Client: The target is ATPase P, from Spirochaetales.
Target sequence: MVVSYSEGRIRLRFRELRNPLAAAAAEARIRAVQGVTKVAVKVLTGSILIEFDPEVLPLKKLIELGKKELGVLGLSIDIPGLPQD
Starting nanobody, numbered straight along the chain: EVQLVESGGGLVQPGGSLRLSCAASGRTSSIKIMAWFRQAPGQEREFVAGIIVVDGFLLYADSVRGRFTNSRDNSKNTLYLQMNSLRAEDTAVYYCAAYTQFRLAGTGRKISSLYWGQGTLVTVSS

The two are predicted to dock like this:
Amino acid sequence: MVVSYSEGRIRLRFRELRNPLAAAAAEARIRAVQGVTKVAVKVLTGSILIEFDPEVLPLKKLIELGKKELGVLGLSIDIPGLPQD
Amino acid sequence: EVQLVESGGGLVQPGGSLRLSCAASGRTSSIKIMAWFRQAPGQEREFVAGIIVVDGFLLYADSVRGRFTNSRDNSKNTLYLQMNSLRAEDTAVYYCAAYTQFRLAGTGRKISSLYWGQGTLVTVSS
Repeated sequence: MVVSYSEGRIRLRFRELRNPLAAAAAEARIRAVQGVTKVAVKVLTGSILIEFDPEVLPLKKLIELGKKELGVLGLSIDIPGLPQD
Repeated sequence: EVQLVESGGGLVQPGGSLRLSCAASGRTSSIKIMAWFRQAPGQEREFVAGIIVVDGFLLYADSVRGRFTNSRDNSKNTLYLQMNSLRAEDTAVYYCAAYTQFRLAGTGRKISSLYWGQGTLVTVSS
């Protein structure tokens, strides 16, 4: 679930991120994506904040790579209402 | 329904090495991530190292990167932590953890769980 979005910054929420092991894994995988400048997970709320450079990593590409990276953890990204394509 | 049993803790001098083992049993096919956490007296439990089972992706806390190596023996469902260049601040009880997911029959809903071992004490002291 998308919590907030602005240029170069997106916050998502997943119930699974209230698990500290899933949170650490998600953080590490997203941090490794080129163009991501900051990753912060709040385990208490299950939210992940991603800051990125849109000139290096356009939002569309971030969503594509994020689905792949988090999908291996069983985290399904559903971003209704977010601009696509 | 996953059980985790740690072993290999003990007393070691600074600069020394130690290898921890975590044997998993039960519904081990549901395990997505295996990891080590540690807890020093008066401190919160902290992540040390992990492995994502499906692709072997390795995770390390910054404090142990380059000194600790995580590995897994799939045939024995056993997670290993090789700890090198040990320091006094590595003294803690080390816990094995497993993150699991499976789907409920009928509905297909994913159920996630976190399992912990009992811990093994590592003491780094001269």
No one has measured binding here: the structures and the effects on affinity are all outputs of a prediction model. Take the starting nanobody as the parent. What does I52L do?

Consultant: Predicted affinity is lower, so the parent stays as it is. I52 sits in CDR2, where it rests against A25, R29 and L73 of the target. L52 keeps R29 and L73 but loses A25. The two side chains are equally greasy and equal in size, so the likely difference is shape: isoleucine branches right beside the backbone and leucine further out, which may suit the space near A25 less well.

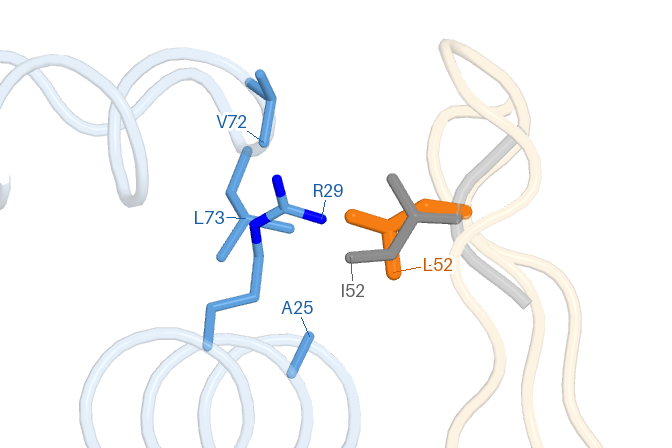
Close-up of I52L with target residues A25, R29, V72 and L73; the old side chain is gray, the new one orange and the target blue. These views use one predicted model apiece and draw its polar contacts as dashes; a bond that most other predictions lack is treated as absent in the text.

Client: Next is Q101H, on the same parent. How does that variant fare?

Consultant: Predicted affinity is essentially unchanged, and the parent is kept. Residue 101 is in CDR3, and both the glutamine and the histidine lie against target G74. The neighbors shift more than the swapped residue does. The K110 side chain gives up its hydrogen bond to the backbone of G74 and forms a salt bridge with target E16, while Y99 gains a hydrogen bond to the backbone of target L73 and I33 reaches A25. These trades seem to cancel out.

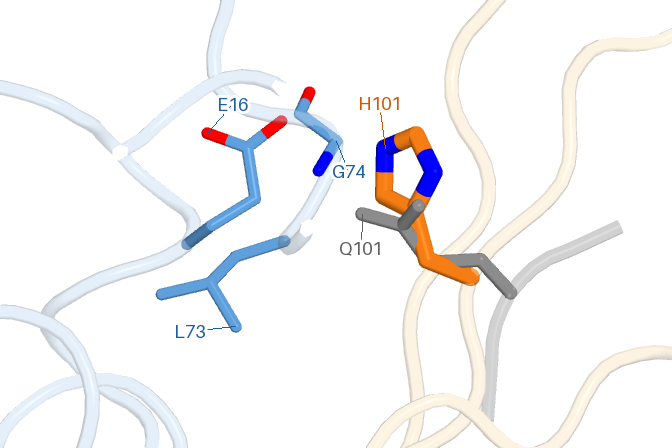
Close-up of Q101H with target residues E16, L73 and G74.

Client: And K110L, which takes the charge off that lysine?

Consultant: There is no real change in predicted affinity, and the parent carries on. In the parent, the K110 side chain, also in CDR3, hydrogen-bonds to the backbone of target G74. L110 can't do that, and it makes only slight contact with E16 and G74. The hydrogen bond probably contributes little in this context, perhaps because a flexible lysine at the edge of an interface is easily satisfied by water instead.

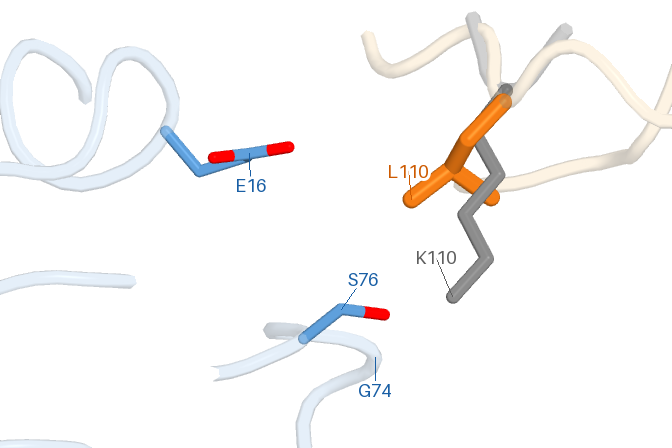
Close-up of K110L with target residues E16, G74 and S76.

Client: What about D55E, which keeps the charge and adds length?

Consultant: Predicted affinity drops, and the parent is retained. D55, in CDR2, forms a salt bridge with target R29. For E55 the model gives no placement it is sure of, so there are no contacts to compare. Glutamate carries the same negative charge, so charge alone can't account for the drop. The extra length may be what fits poorly, but that is a tentative reading.

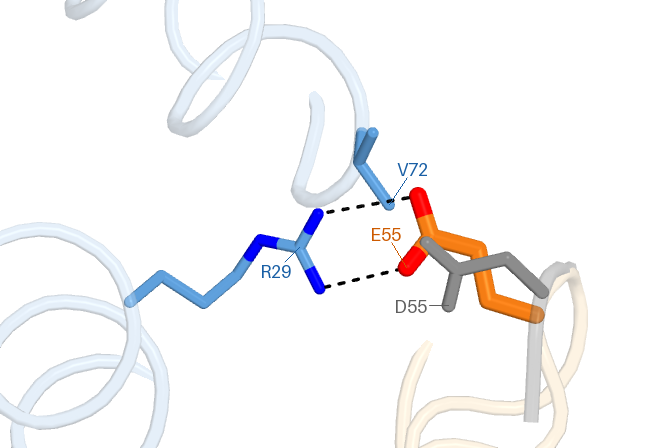
Close-up of D55E with target residues R29 and V72.

Client: Now a double variant, I33V/Q101F. What happens when both go in together?

Consultant: Predicted affinity is higher, and this variant becomes the new parent. In CDR1, I33 touches target L21 and L73, while the shorter V33 keeps only L21. In CDR3, F101 still lies against G74, as Q101 did. Around them, Y99 now contacts L73 and hydrogen-bonds to its backbone, and K110 forms a salt bridge with E16; I52 loses its contact with L73. The added contacts from Y99 and K110 may explain the gain. The swaps were made together, so neither can be given the credit.

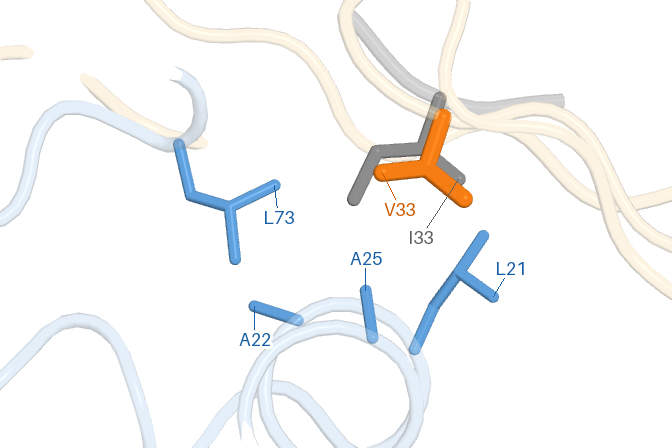
Close-up of I33V with target residues L21, A22, A25 and L73.

Client: With V33 and F101 in the parent, what does I52V do?

Consultant: It raises predicted affinity again, and the parent now carries V33, V52 and F101. I52 was resting on target A25 and R29. V52 is one carbon shorter and only grazes A25, R29, V72 and L73, so its own contacts look weaker. Meanwhile L59, its CDR2 neighbor, picks up target A24. Perhaps the smaller side chain lets the loop settle closer. Valine also keeps the branch beside the backbone that isoleucine has and leucine lacks.

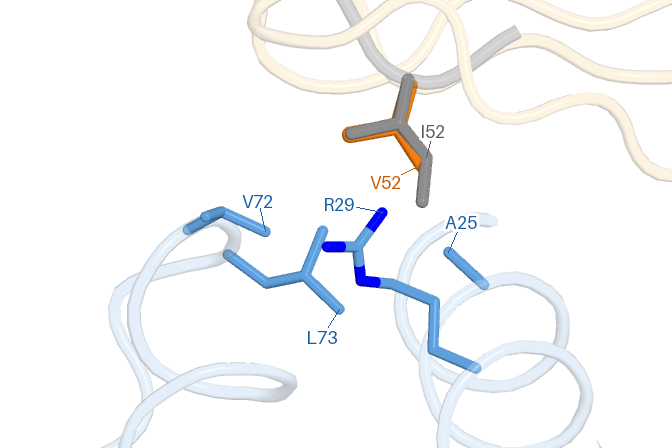
Close-up of I52V with target residues A25, R29, V72 and L73.

Client: Staying in CDR2, how about F57S?

Consultant: Predicted affinity is far lower, and the parent stands. F57 lies across target A28 and R29. S57 loses A28 and has only a hydrogen bond to R29, and L59 also lets go of A24. The likely reason is lost surface: a small polar side chain can't replace the broad contact of an aromatic ring, even with a new hydrogen bond.

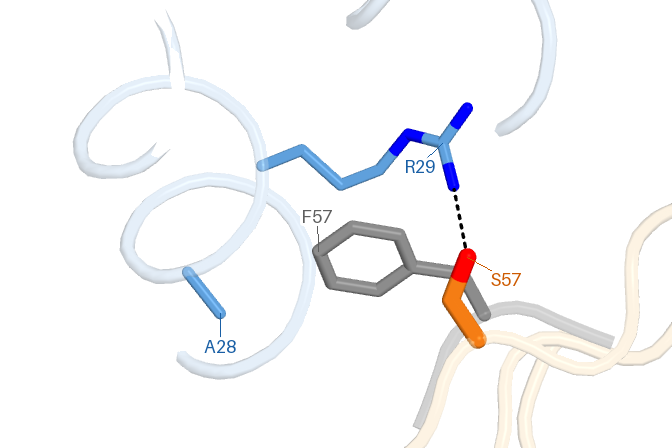
Close-up of F57S with target residues A28 and R29.

Client: Then V33A/F101V, which trims both positions from the earlier double swap. Where does that land?

Consultant: Predicted affinity is about level with the parent, which is kept. A33 still touches target L21, as V33 does. F101 contacts E16 and G74, whereas V101 makes only a faint contact with L73. A97 in CDR3 also loses L21. On the other side of the ledger, V52 gains L73 and the K110 side chain gains a hydrogen bond to the backbone of G74. Those gains may offset the losses, though the pair can't show what either swap does alone.

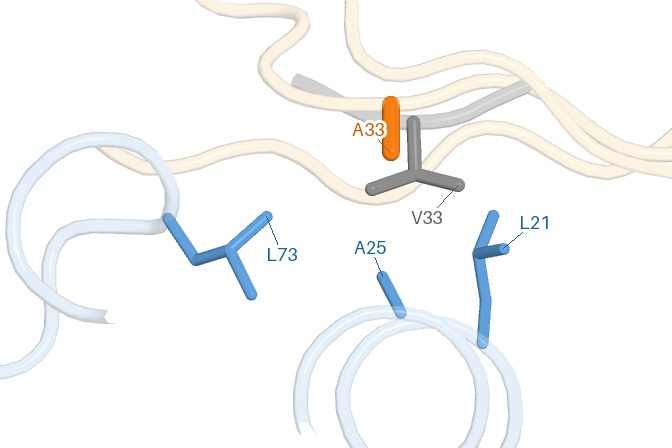
Close-up of V33A with target residues L21, A25 and L73.

Client: Next, two CDR3 swaps at once: Y99L/L114I.

Consultant: This variant has far lower predicted affinity, and the parent is unchanged. Y99 touches target N19, L21, A22 and L73, and its side chain hydrogen-bonds to the backbone of L73. L99 keeps only L21 and A22. L114 covers N19, P20 and L21, but I114 keeps only L21. The K110 salt bridge with E16 goes too, and a few new contacts, such as K32 and V52 with L73, don't make up for it. Leucine has no hydroxyl and no ring, which probably matters, but this pair can't divide the loss between the two positions.

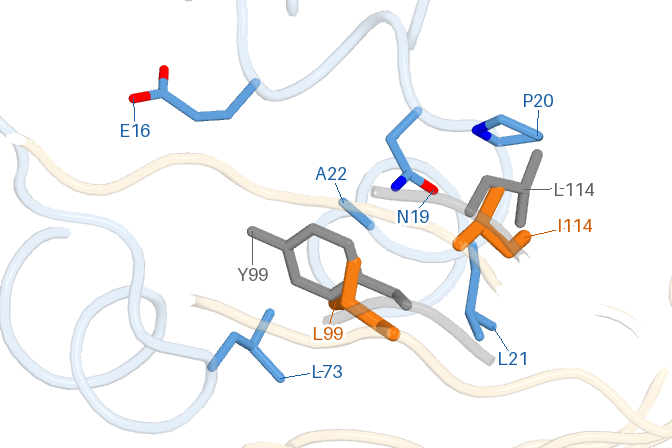
Close-up of Y99L/L114I with target residues E16, N19, P20, L21, A22 and L73.

Client: What does L59P do to the parent?

Consultant: It makes predicted affinity far lower, so the parent remains. L59, in CDR2, nestles against target A24, A25 and A28, a run of small helix residues. P59 has only a weak contact with A28. K110 gains hydrogen bonds to the backbone of G74 and to S76, without rescuing the variant. Proline is shorter, and its ring restricts the backbone, so it probably can't reach the helix as leucine does and may also disturb the loop.

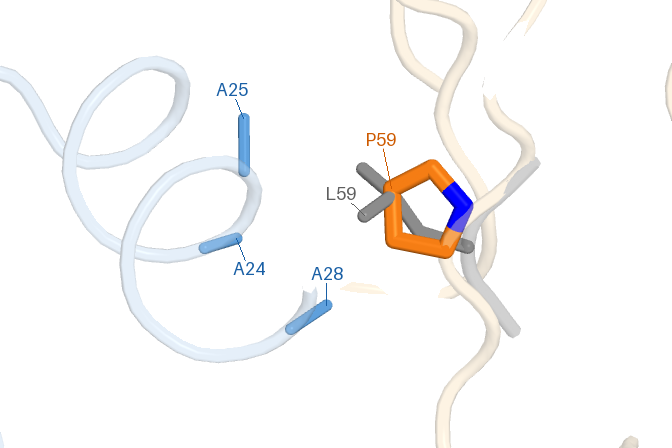
Close-up of L59P with target residues A24, A25 and A28.

Client: And A98M, putting a long side chain beside Y99?

Consultant: Predicted affinity is lower, and the parent holds. A98, in CDR3, makes only marginal contact with target L21, and M98 does no better despite its size. The contacts don't explain the drop. One possibility is that the bulkier side chain crowds its surroundings without earning anything from the target.

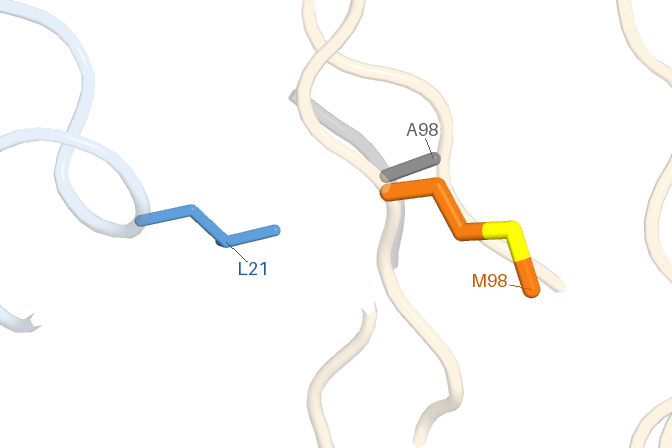
Close-up of A98M with target residue L21.

Client: D55E was tried on the starting nanobody. What does it do on the current parent?

Consultant: Predicted affinity is far lower this time, and the parent keeps D55. Here the model does place the new side chain, and E55 forms a salt bridge with target R29 just as D55 does. The listed contacts are therefore the same and don't account for the loss. The extra length of glutamate remains the plausible suspect, since it is the only chemical difference between the two.

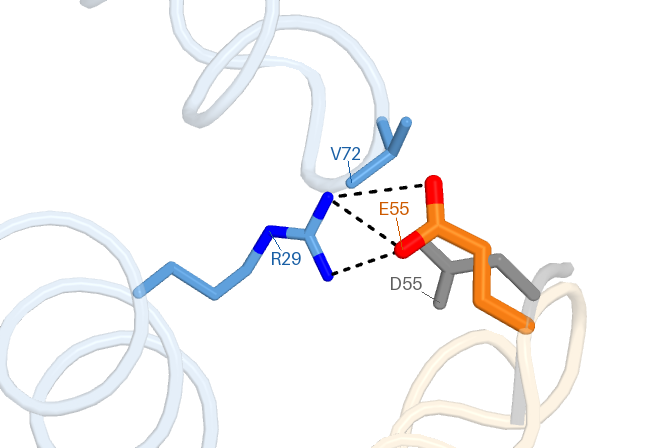
Close-up of D55E, on the later parent, with target residues R29 and V72.

Client: Now V33M/L114S, one swap in CDR1 and one in CDR3.

Consultant: Predicted affinity falls far below the parent's, so the parent is retained. M33 keeps target L21 and adds A25. S114 exchanges the contacts of L114 with N19, P20 and L21 for a hydrogen bond to N19. Nearby, the backbone of S113 loses its own hydrogen bond to N19, while W116 gains L21. Putting a small polar side chain against proline and leucine is a likely weakness, but M33 came along with it, so the blame stays unassigned.

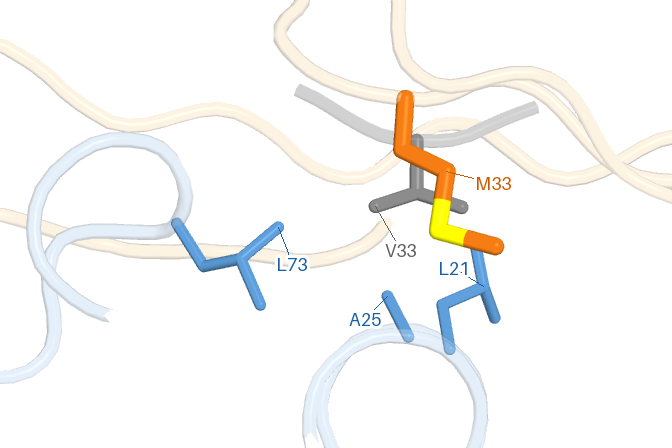
Close-up of V33M with target residues L21, A25 and L73.

Client: Y99M changes that tyrosine on its own. What is the result?

Consultant: Predicted affinity is far lower, and the parent keeps Y99. M99 still touches target N19, L21 and A22, but it loses L73 along with the hydrogen bond to that residue's backbone. The K110 salt bridge with E16 and the S113 backbone hydrogen bond to N19 disappear as well. Methionine is greasy and roughly as long, so what is probably missed is the tyrosine's hydroxyl, its ring, or both. With no other swap present, this loss does trace to position 99.

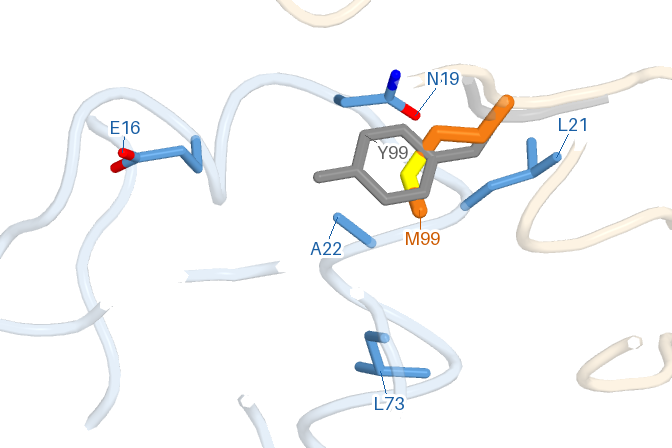
Close-up of Y99M with target residues E16, N19, L21, A22 and L73.

Client: Back to position 57, this time with F57A.

Consultant: Predicted affinity is lower, though the drop is smaller than with F57S, and the parent stays. A57 loses target A28 and only brushes R29, and L59 loses both A24 and A28. As with serine, the likely cause is the missing bulk of the ring. Alanine is at least nonpolar, which may be why it costs less.

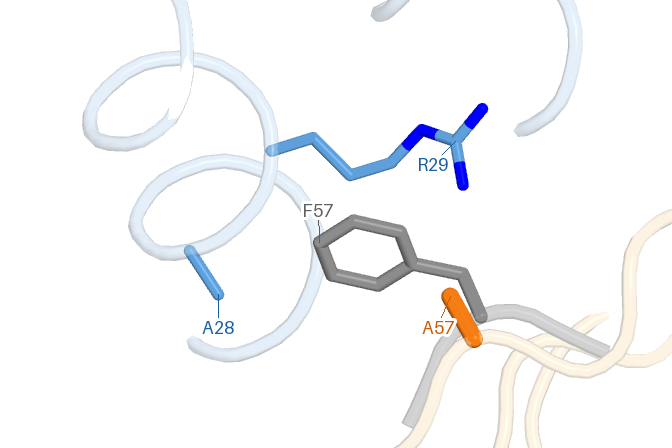
Close-up of F57A with target residues A28 and R29.

Client: And L59M?

Consultant: Predicted affinity is about the same, so the parent is not replaced. M59 stays against target A25 and A28 and gives up A24. Methionine is also long, flexible and greasy, which probably lets it do most of leucine's work on this helix.

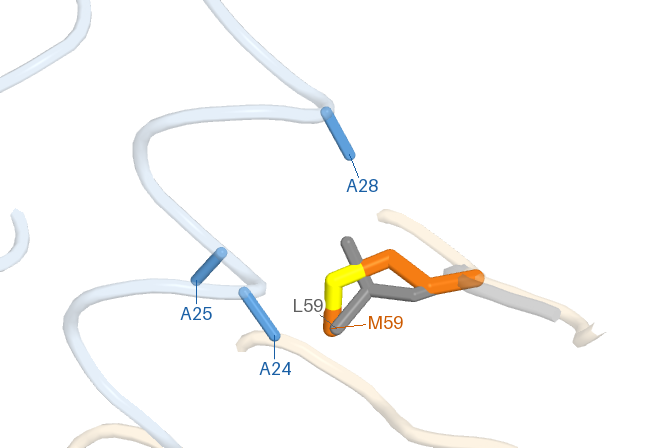
Close-up of L59M with target residues A24, A25 and A28.

Client: Which design is the overall best, then?

Consultant: The parent that came out of I52V. It differs from the starting nanobody by I33V/I52V/Q101F, and its predicted affinity is far higher.
Best design: EVQLVESGGGLVQPGGSLRLSCAASGRTSSIKVMAWFRQAPGQEREFVAGIVVVDGFLLYADSVRGRFTNSRDNSKNTLYLQMNSLRAEDTAVYYCAAYTFFRLAGTGRKISSLYWGQGTLVTVSS

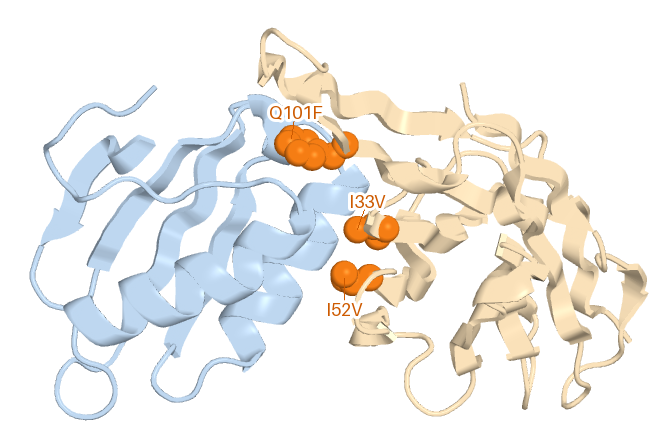
The whole final complex, with the target in pale blue, the binder in pale orange, and the side chains that differ from the start, V33, V52 and F101, as orange spheres.

Client: What does this target want from a binder?

Consultant: The predictions favor a greasy surface over target L21 and the small alanines of its helix, with a few well-placed polar contacts around it. In CDR2, they favor F57 for its broad ring over A28 and R29, and a long, flexible, greasy residue at 59, leucine or methionine but not proline. Position 52 does best with compact valine, and leucine is worse there than isoleucine. Position 55 should stay aspartate, facing R29; glutamate loses on both parents, even when the salt bridge survives.

In CDR3, Y99 looks hard to replace, since it combines greasy contact with a hydrogen bond to the backbone of L73. A98 is better left small. L114 covers N19, P20 and L21 and is probably worth keeping, but its swaps were only tried alongside others. Position 101 looks forgiving, and so does 110, although K110L was tried only before the lysine had its salt bridge with E16. V33 and F101 improved the design as a pair, so their separate value is still open.